Q: A tryptophan stands out among the acidic side chains of this site on a CopG family ribbon-helix-helix protein from Eubacteriales.

The target sequence is: MKFDQEQQKEIETIKERNIKIKLSDADCERISKLAGKSGLSVGELLENFIGDLVGGTYSNGSDERDRAEQWYERCWFSWMNEDTLLHYLLDWGHDVDDFLTAVDEKEYYEVNPQDFTEEVEKLEEGEKLWFIDEIEEITKPYLEKNSDANLMEEIEKCRKWLKELNLMLGNEDYTQTI

The starting minibinder is: SSEEKRREIRKLLKYMRYLRSQGYSLDDVEEIALEAVSKVEDENLREFLSKRVETIIPILKIKQAAQ

This is the structural model for those sequences.
Amino acid sequence: MKFDQEQQKEIETIKERNIKIKLSDADCERISKLAGKSGLSVGELLENFIGDLVGGTYSNGSDERDRAEQWYERCWFSWMNEDTLLHYLLDWGHDVDDFLTAVDEKEYYEVNPQDFTEEVEKLEEGEKLWFIDEIEEITKPYLEKNSDANLMEEIEKCRKWLKELNLMLGNEDYTQTI
Amino acid sequence: SSEEKRREIRKLLKYMRYLRSQGYSLDDVEEIALEAVSKVEDENLREFLSKRVETIIPILKIKQAAQ
Repeated sequence: MKFDQEQQKEIETIKERNIKIKLSDADCERISKLAGKSGLSVGELLENFIGDLVGGTYSNGSDERDRAEQWYERCWFSWMNEDTLLHYLLDWGHDVDDFLTAVDEKEYYEVNPQDFTEEVEKLEEGEKLWFIDEIEEITKPYLEKNSDANLMEEIEKCRKWLKELNLMLGNEDYTQTI
Repeated sequence: SSEEKRREIRKLLKYMRYLRSQGYSLDDVEEIALEAVSKVEDENLREFLSKRVETIIPILKIKQAAQ
């Protein structure tokens, strides 16, 4: 079954990840006691909760997933950032890395237009370089709804998000910002 | 078409990111990606994708060097 093969590949990628969290001393003691009562490290407790929250590797079952989802949906932050470009890209299923690659090529073009001379010369009347088309087409619905948005500030939020994901994945080469 | 080119770039980017995740150097990623692009039958698309590899790799090298 195709699902079983995909799940096996996911399990093969399990490794320790580096995530920084801010906790009070009292909360460090509280969470350690909670985990310890069940014979778990804090890391193990969190692995189980994440599995239930996203339906991932360490999920405890459908009832546990339902409760984690209800927790998330009741949190104020689950809908607070609907006006951001990042929310839009994720909600519409646009790959953030792909979008930011187009932005990066546009910025490179702005500094190094000489590298694009031949490509620009081959453009037909009204035709645009691919990264200009990509950025405009992807962001059009967002900007129509959010006409006052500062697109550059919103792009930086997307870059921060991608950097944090890549740090967690161990892809240090992807974590640099321009 | 513009939409077709954009779809093919997205496939190319995913492949290049896969290669980087496997530990290939940027020079190796460039070589491997250009070889894959060389097999594209449509000449206009092949030329277009080759230029994408040739512009994206320098960008990645700049970002890598800025660490």

How do they meet?

A: All structures and binding effects here are computed, not measured. Binder helices 1 and 3 face the target, with Ile9, Phe48 and Arg52 against that tryptophan, Trp130. In what follows, residues numbered up to 67 are the binder's, and higher numbers are the target's. Each variant is compared with the working design, the best so far.

Q: Is Arg6→Gln/Lys63→Arg better, worse or the same for binding?

A: Far worse, by prediction, with no reliable placement on the target. Originally, Arg6 in helix 1 forms a salt bridge with Glu134, and Lys63 in helix 3 with Asp104. Glutamine drops a charge and arginine reshapes one; either could be responsible.

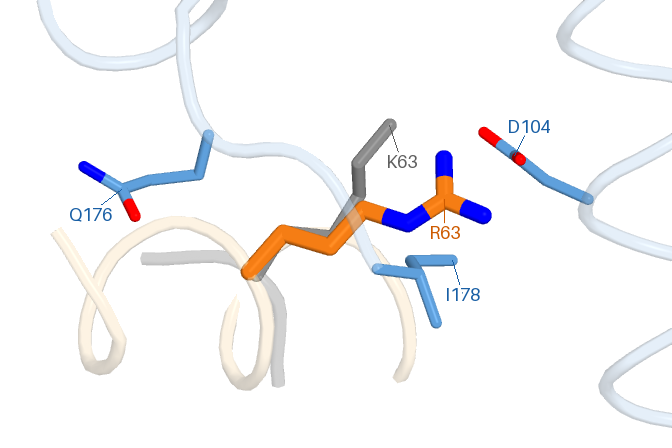
Lys63→Arg is overlaid on the earlier pose, with the old side chain gray, the new one orange and target Asp104, Gln176 and Ile178 blue. These views use one predicted model apiece and draw its polar contacts as dashes; the text counts only contacts that most of the models share.

Q: What happens to affinity with Arg20→Met/Arg52→Tyr?

A: Predicted affinity falls sharply, and the complex becomes uncertain. Arg20 rests on Tyr174, while Arg52 pairs with Glu105 and Glu119. Tyrosine cannot supply those salt bridges, a plausible cause.

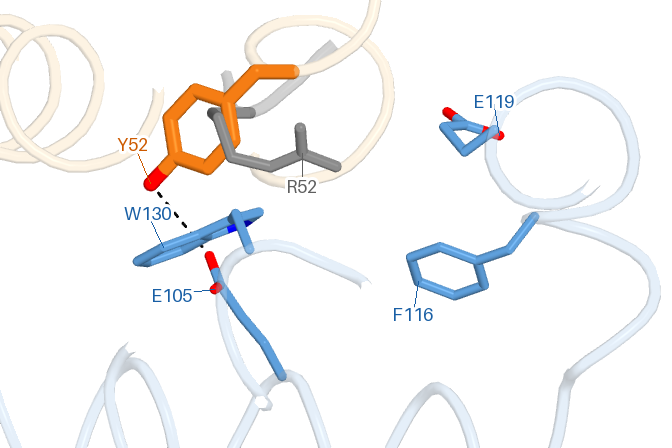
Arg52→Tyr is shown with target Glu105, Phe116, Glu119 and Trp130.

Q: Does Arg6→Gln/Arg20→Lys/Glu47→Asp/Ile59→Val bind more tightly or more loosely?

A: Much more loosely, as modelled, with no dependable pose. Besides altering both arginines, it shortens Glu47, which pairs with Lys122, and Ile59, which lies against Asp104, Glu105 and Tyr108. Lost charge or reach may matter.

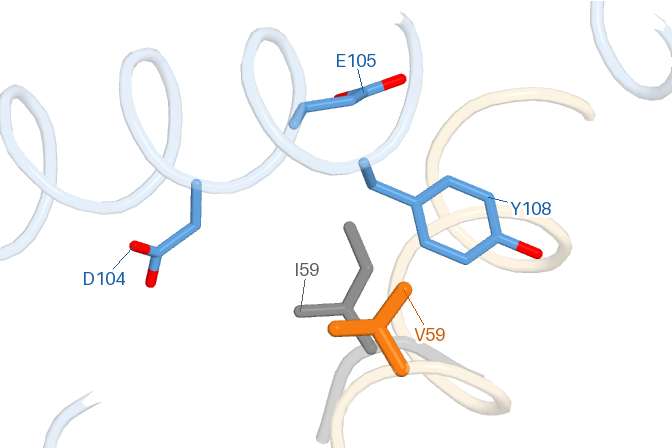
Ile59→Val is overlaid on the earlier pose beside target Asp104, Glu105 and Tyr108.

Q: Say whether Thr55→Glu raises binding.

A: It doesn't; it greatly lowers predicted binding and leaves the pose unresolved. Thr55 in helix 3 touches Glu105 and Phe116, so a carboxylate there probably repels the first and suits the second poorly.

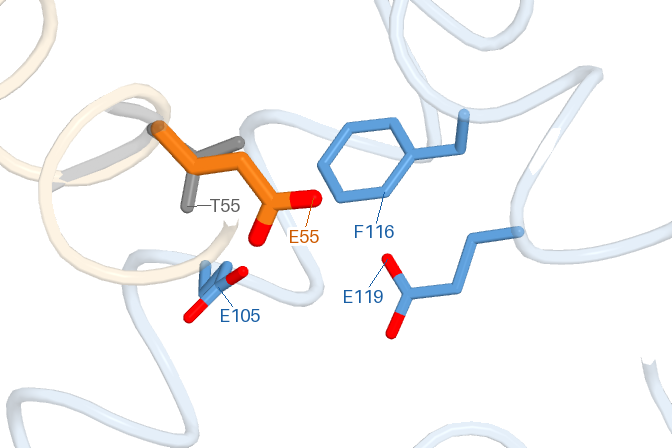
Thr55→Glu is overlaid on the earlier pose beside target Glu105, Phe116 and Glu119.

Q: Is Leu13→Met/Arg20→Gln/Arg52→Phe/Thr55→Arg bad news for binding?

A: Yes, predicted binding suffers badly, and no clear arrangement emerges. Leu13 normally lies against Asp98 and Thr101. Losing Arg52's charge or crowding position 55 could hurt, but the four effects are inseparable.

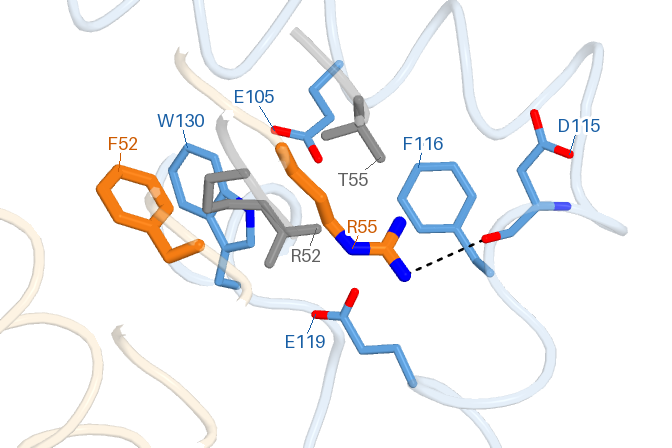
Thr55→Arg/Arg52→Phe is shown with target Glu105, Asp115, Phe116, Glu119 and Trp130.

Q: Is Glu3→Arg/Ile9→Ala/Arg20→Met/Lys51→Gly deleterious?

A: Yes, severely in the prediction, which cannot place it reliably. Glu3 has no lasting contact, and Lys51 only grazes Glu119. Alanine may cover Trp130 less well than Ile9, and glycine may loosen helix 3.

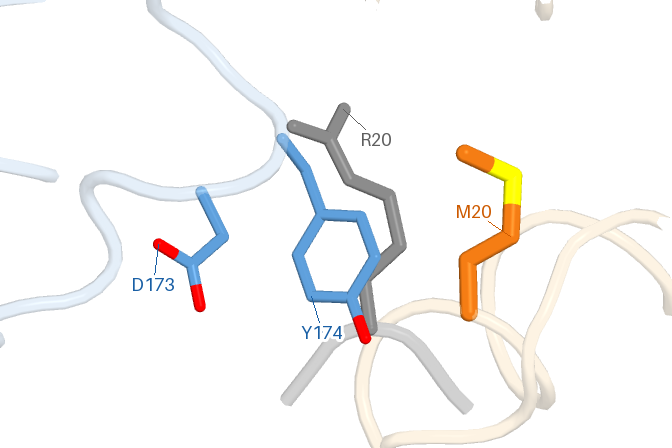
Arg20→Met is shown with target Asp173 and Tyr174.

Q: Is Lys63→Met better, worse or the same?

A: Far worse, as computed, with no settled pose. Methionine is similar in length but uncharged, so this single mutation suggests that the salt bridge to Asp104 matters.

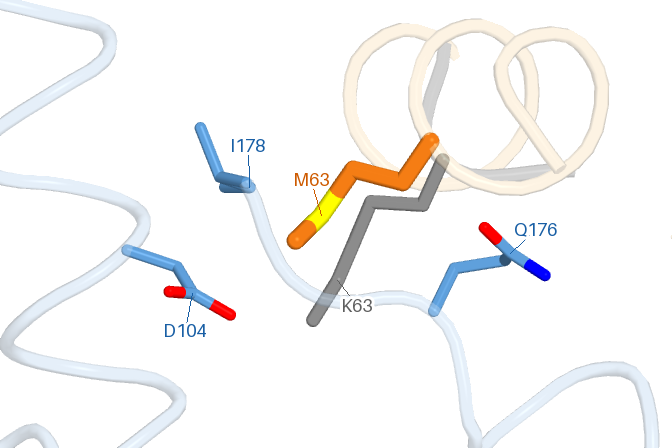
Lys63→Met is overlaid on the earlier pose beside target Asp104, Gln176 and Ile178.

Q: What does Phe48→Asp/Lys51→His do to affinity?

A: Predicted affinity falls steeply, and the placement is doubtful. Phe48's ring lies against Trp130. Aspartate probably forfeits that packing while bringing negative charge to an acidic surface, though histidine may contribute.

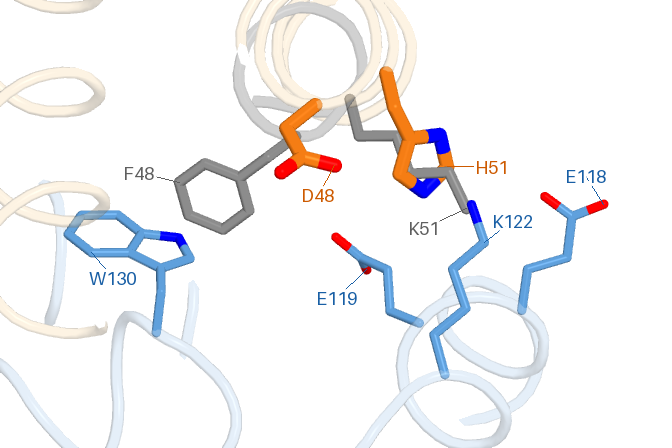
Lys51→His/Phe48→Asp is shown with target Glu118, Glu119, Lys122 and Trp130.

Q: Does Lys51→Phe/Thr55→Ile bind more tightly or more loosely?

A: More tightly, by prediction, and it becomes the working design. Where lysine only brushes Glu119, Phe51 rests against it and Phe116. Ile55 keeps threonine's partners and adds Tyr108, while Arg20 gains contact with Asp173. Nonpolar side chains seem to suit this aromatic patch, though neither mutation is isolated.

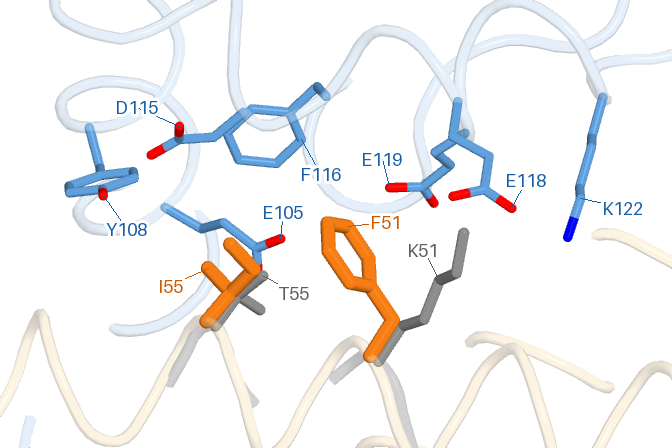
Thr55→Ile/Lys51→Phe is shown with target Glu105, Tyr108, Asp115, Phe116, Glu118, Glu119 and Lys122.

Q: Say whether Pro58→Lys raises binding.

A: It does in the prediction, and it is carried forward. Proline has no regular partner, whereas lysine reaches Tyr108. Elsewhere, Leu13 and Arg17 gain Ile178, and Arg20 trades Asp173 for Tyr174. Removing proline may also steady helix 3.

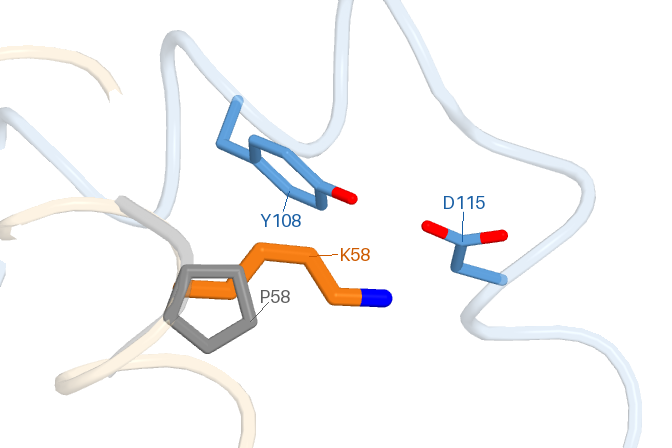
Pro58→Lys is shown with target Tyr108 and Asp115.

Q: Is Lys5→Arg/Arg6→Phe/Leu13→Lys/Arg52→Lys bad news?

A: Yes, computed binding suffers greatly, with no trustworthy pose. The mutations alter salt bridges from Lys5 to Glu127, Arg6 to Glu134, and Arg52 to Glu105 and Glu119. They also put a charge where Leu13 packs. Any of these could contribute.

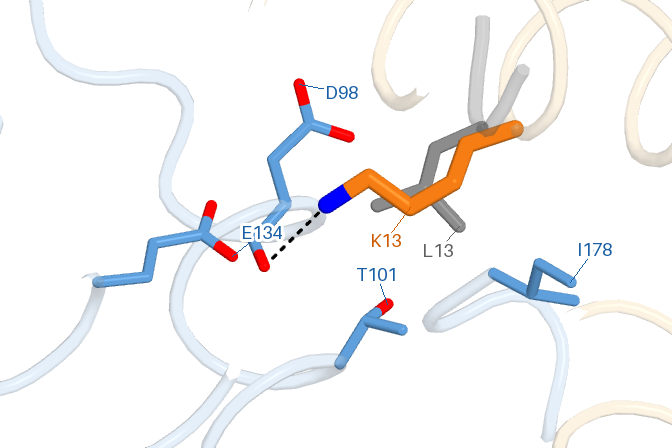
Leu13→Lys is shown with target Asp98, Thr101, Glu134 and Ile178.

Q: Is Ile9→Ala/Phe48→Ile/Lys63→Asn/Gln67→His deleterious?

A: Yes, strongly, as modelled. Ala9 still meets Trp130, but Ile48 hardly does. Asn63 loses the Asp104 bridge, and His67 loses glutamine's faint contacts. The Arg17–Asp95 and Arg52–Glu119 bridges also disappear, suggesting that the interface loosens broadly.

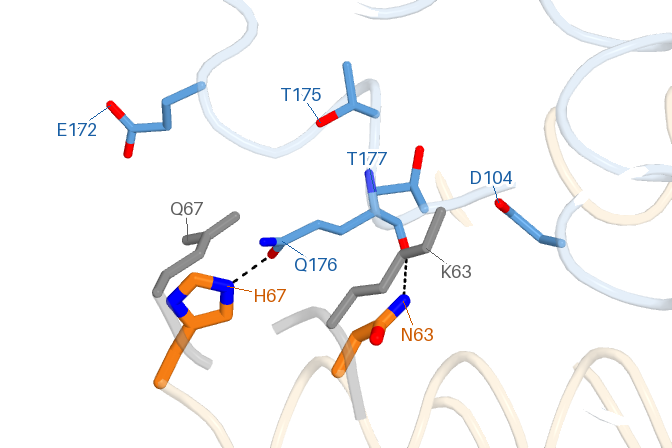
Lys63→Asn/Gln67→His is shown with target Asp104, Glu172, Thr175, Gln176 and Thr177.

Q: Is Glu41→Lys better, worse or the same?

A: About the same by prediction, so it is not kept. Neither side chain engages the target from this loop, which probably explains the tolerance, although Leu13 loses touch with Ile178.

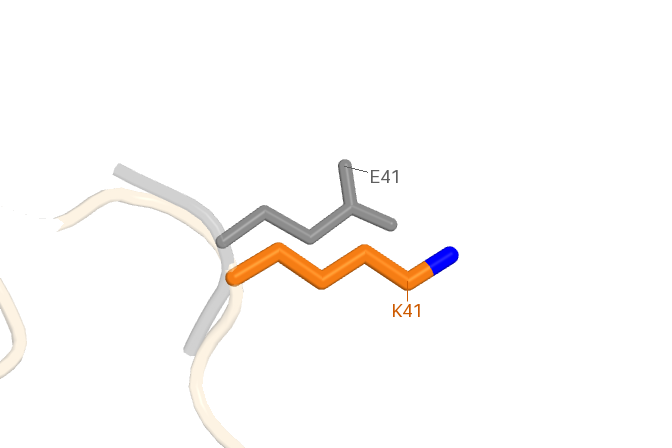
Glu41→Lys is shown with no target residue near enough to draw.

Q: What happens to affinity with Arg17→Glu/Phe48→Tyr/Phe51→Asp/Lys63→Ser?

A: Expected affinity falls a long way, leaving no convincing complex. Arg17 faces Asp95, Asp97 and Asp98, which would likely repel glutamate. The variant also alters both aromatic contacts and removes Lys63's charge, so no single cause is established.

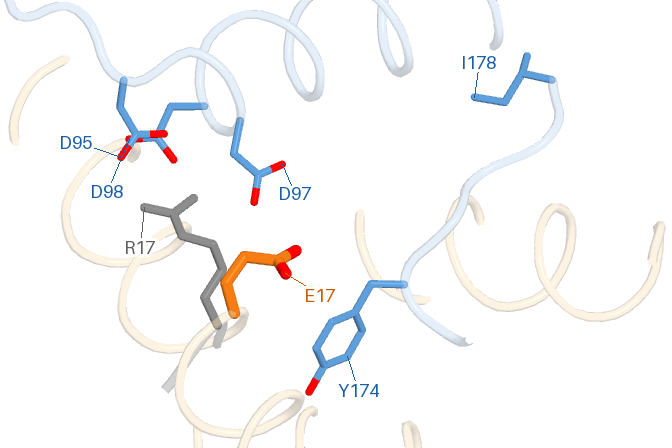
Arg17→Glu is shown with target Asp95, Asp97, Asp98, Tyr174 and Ile178.

Q: Does Ile9→Asp/Ile55→Lys bind more tightly or more loosely?

A: Far more loosely, the prediction says, without a clear pose. Ile9 covers Trp130, and Ile55 meets Glu105 and Phe116. Charged groups are probably poor substitutes against those rings.

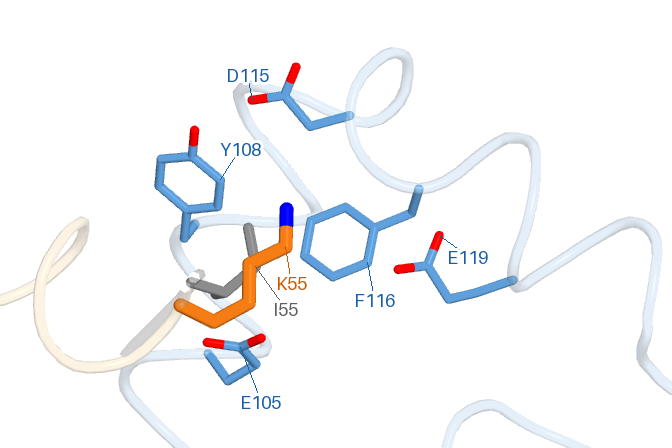
Ile55→Lys is shown with target Glu105, Tyr108, Asp115, Phe116 and Glu119.

Q: Say whether Ser21→Arg raises binding.

A: It doesn't; predicted binding is flat, and serine stays. Neither residue holds a target contact from this spot in helix 1. Positive charge without a partner seems to add little.

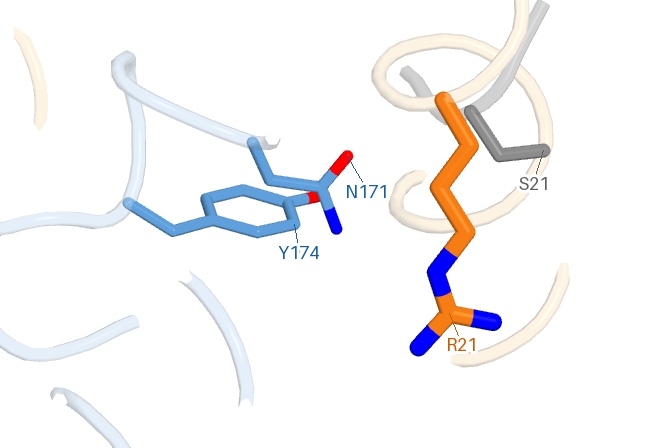
Ser21→Arg is shown with target Asn171 and Tyr174.

Q: Is Arg20→Met/Phe51→Leu/Ile56→Arg/Gln64→Arg bad news?

A: No, good news: predicted binding rises, and all four join the working design. Arg56 keeps isoleucine's contact with Thr101, gives up Ile178 and bridges to Asp104. Where Gln64 only skims Asp173, Arg64 pairs with Glu172 and hydrogen-bonds to Tyr174. Met20 retains Tyr174, while Leu51 keeps Glu119 but loses Phe116. The new charge pairs may explain the gain, but contacts also shift elsewhere, including a new Arg6–Glu137 bridge.

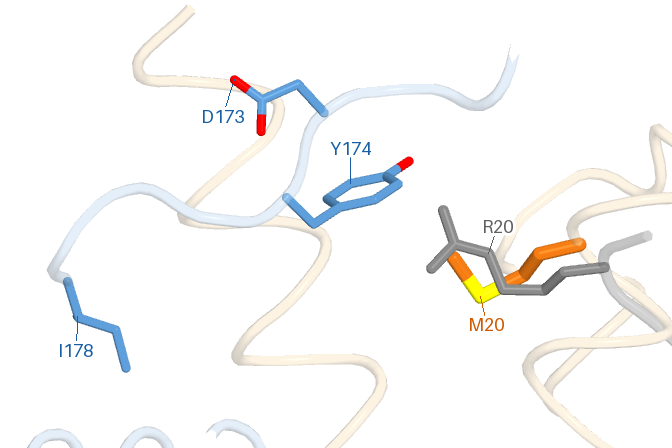
Arg20→Met is shown with target Asp173, Tyr174 and Ile178.

Q: Is Arg64→Glu deleterious?

A: No, it is predicted to be about neutral, and arginine stays. Glutamate loses the salt bridge and hydrogen bond and sits near the like-charged Glu172, while Lys58 regains contact with Tyr108. The contacts don't readily explain this result, which suggests that Arg64's interactions are dispensable.

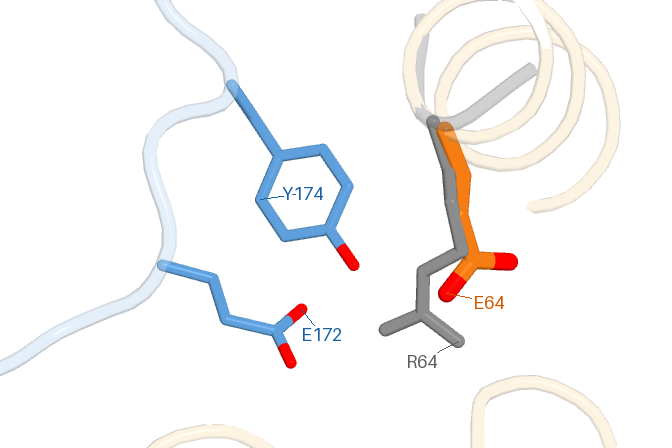
Arg64→Glu is shown with target Glu172 and Tyr174.

Q: Which design is best overall?

A: The one carrying Arg20→Met/Lys51→Leu/Thr55→Ile/Ile56→Arg/Pro58→Lys/Gln64→Arg. It is predicted to bind far better than the start, with a confidently modelled interface.

Its sequence is: SSEEKRREIRKLLKYMRYLMSQGYSLDDVEEIALEAVSKVEDENLREFLSLRVEIRIKILKIKRAAQ

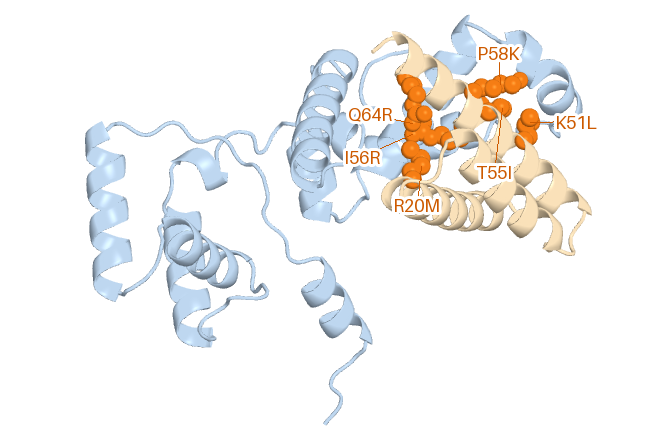
The final complex shows the target in pale blue, the binder in pale orange and the changed side chains as orange spheres.

Q: What does this target want from a binder?

A: The predictions favor positive charges aimed at particular target acids: Arg6 and Arg10 at Glu134, Arg17 at the aspartate cluster, Arg52 at Glu105 and Glu119, and Arg56 and Lys63 at Asp104. Among these, only Lys63 has support from a single mutation. Lysine is also preferred to proline at 58, where it ends up paired with Asp115.

They also favor nonpolar cover for the target's rings: Ile9 and Phe48 on Trp130, Ile55 on Phe116 and Tyr108, and Ile59 and Ile62 on Tyr108, with leucine or phenylalanine nearby at 51.

They disfavor glutamate at 55 and losing the charge at 63. Less certainly, since those mutations come in groups, they disfavor acids at 9, 17, 48 or 51, smaller side chains against Trp130, and replacing Arg6 or Arg52. Changing the charge at 21, 41 or 64 makes little predicted difference.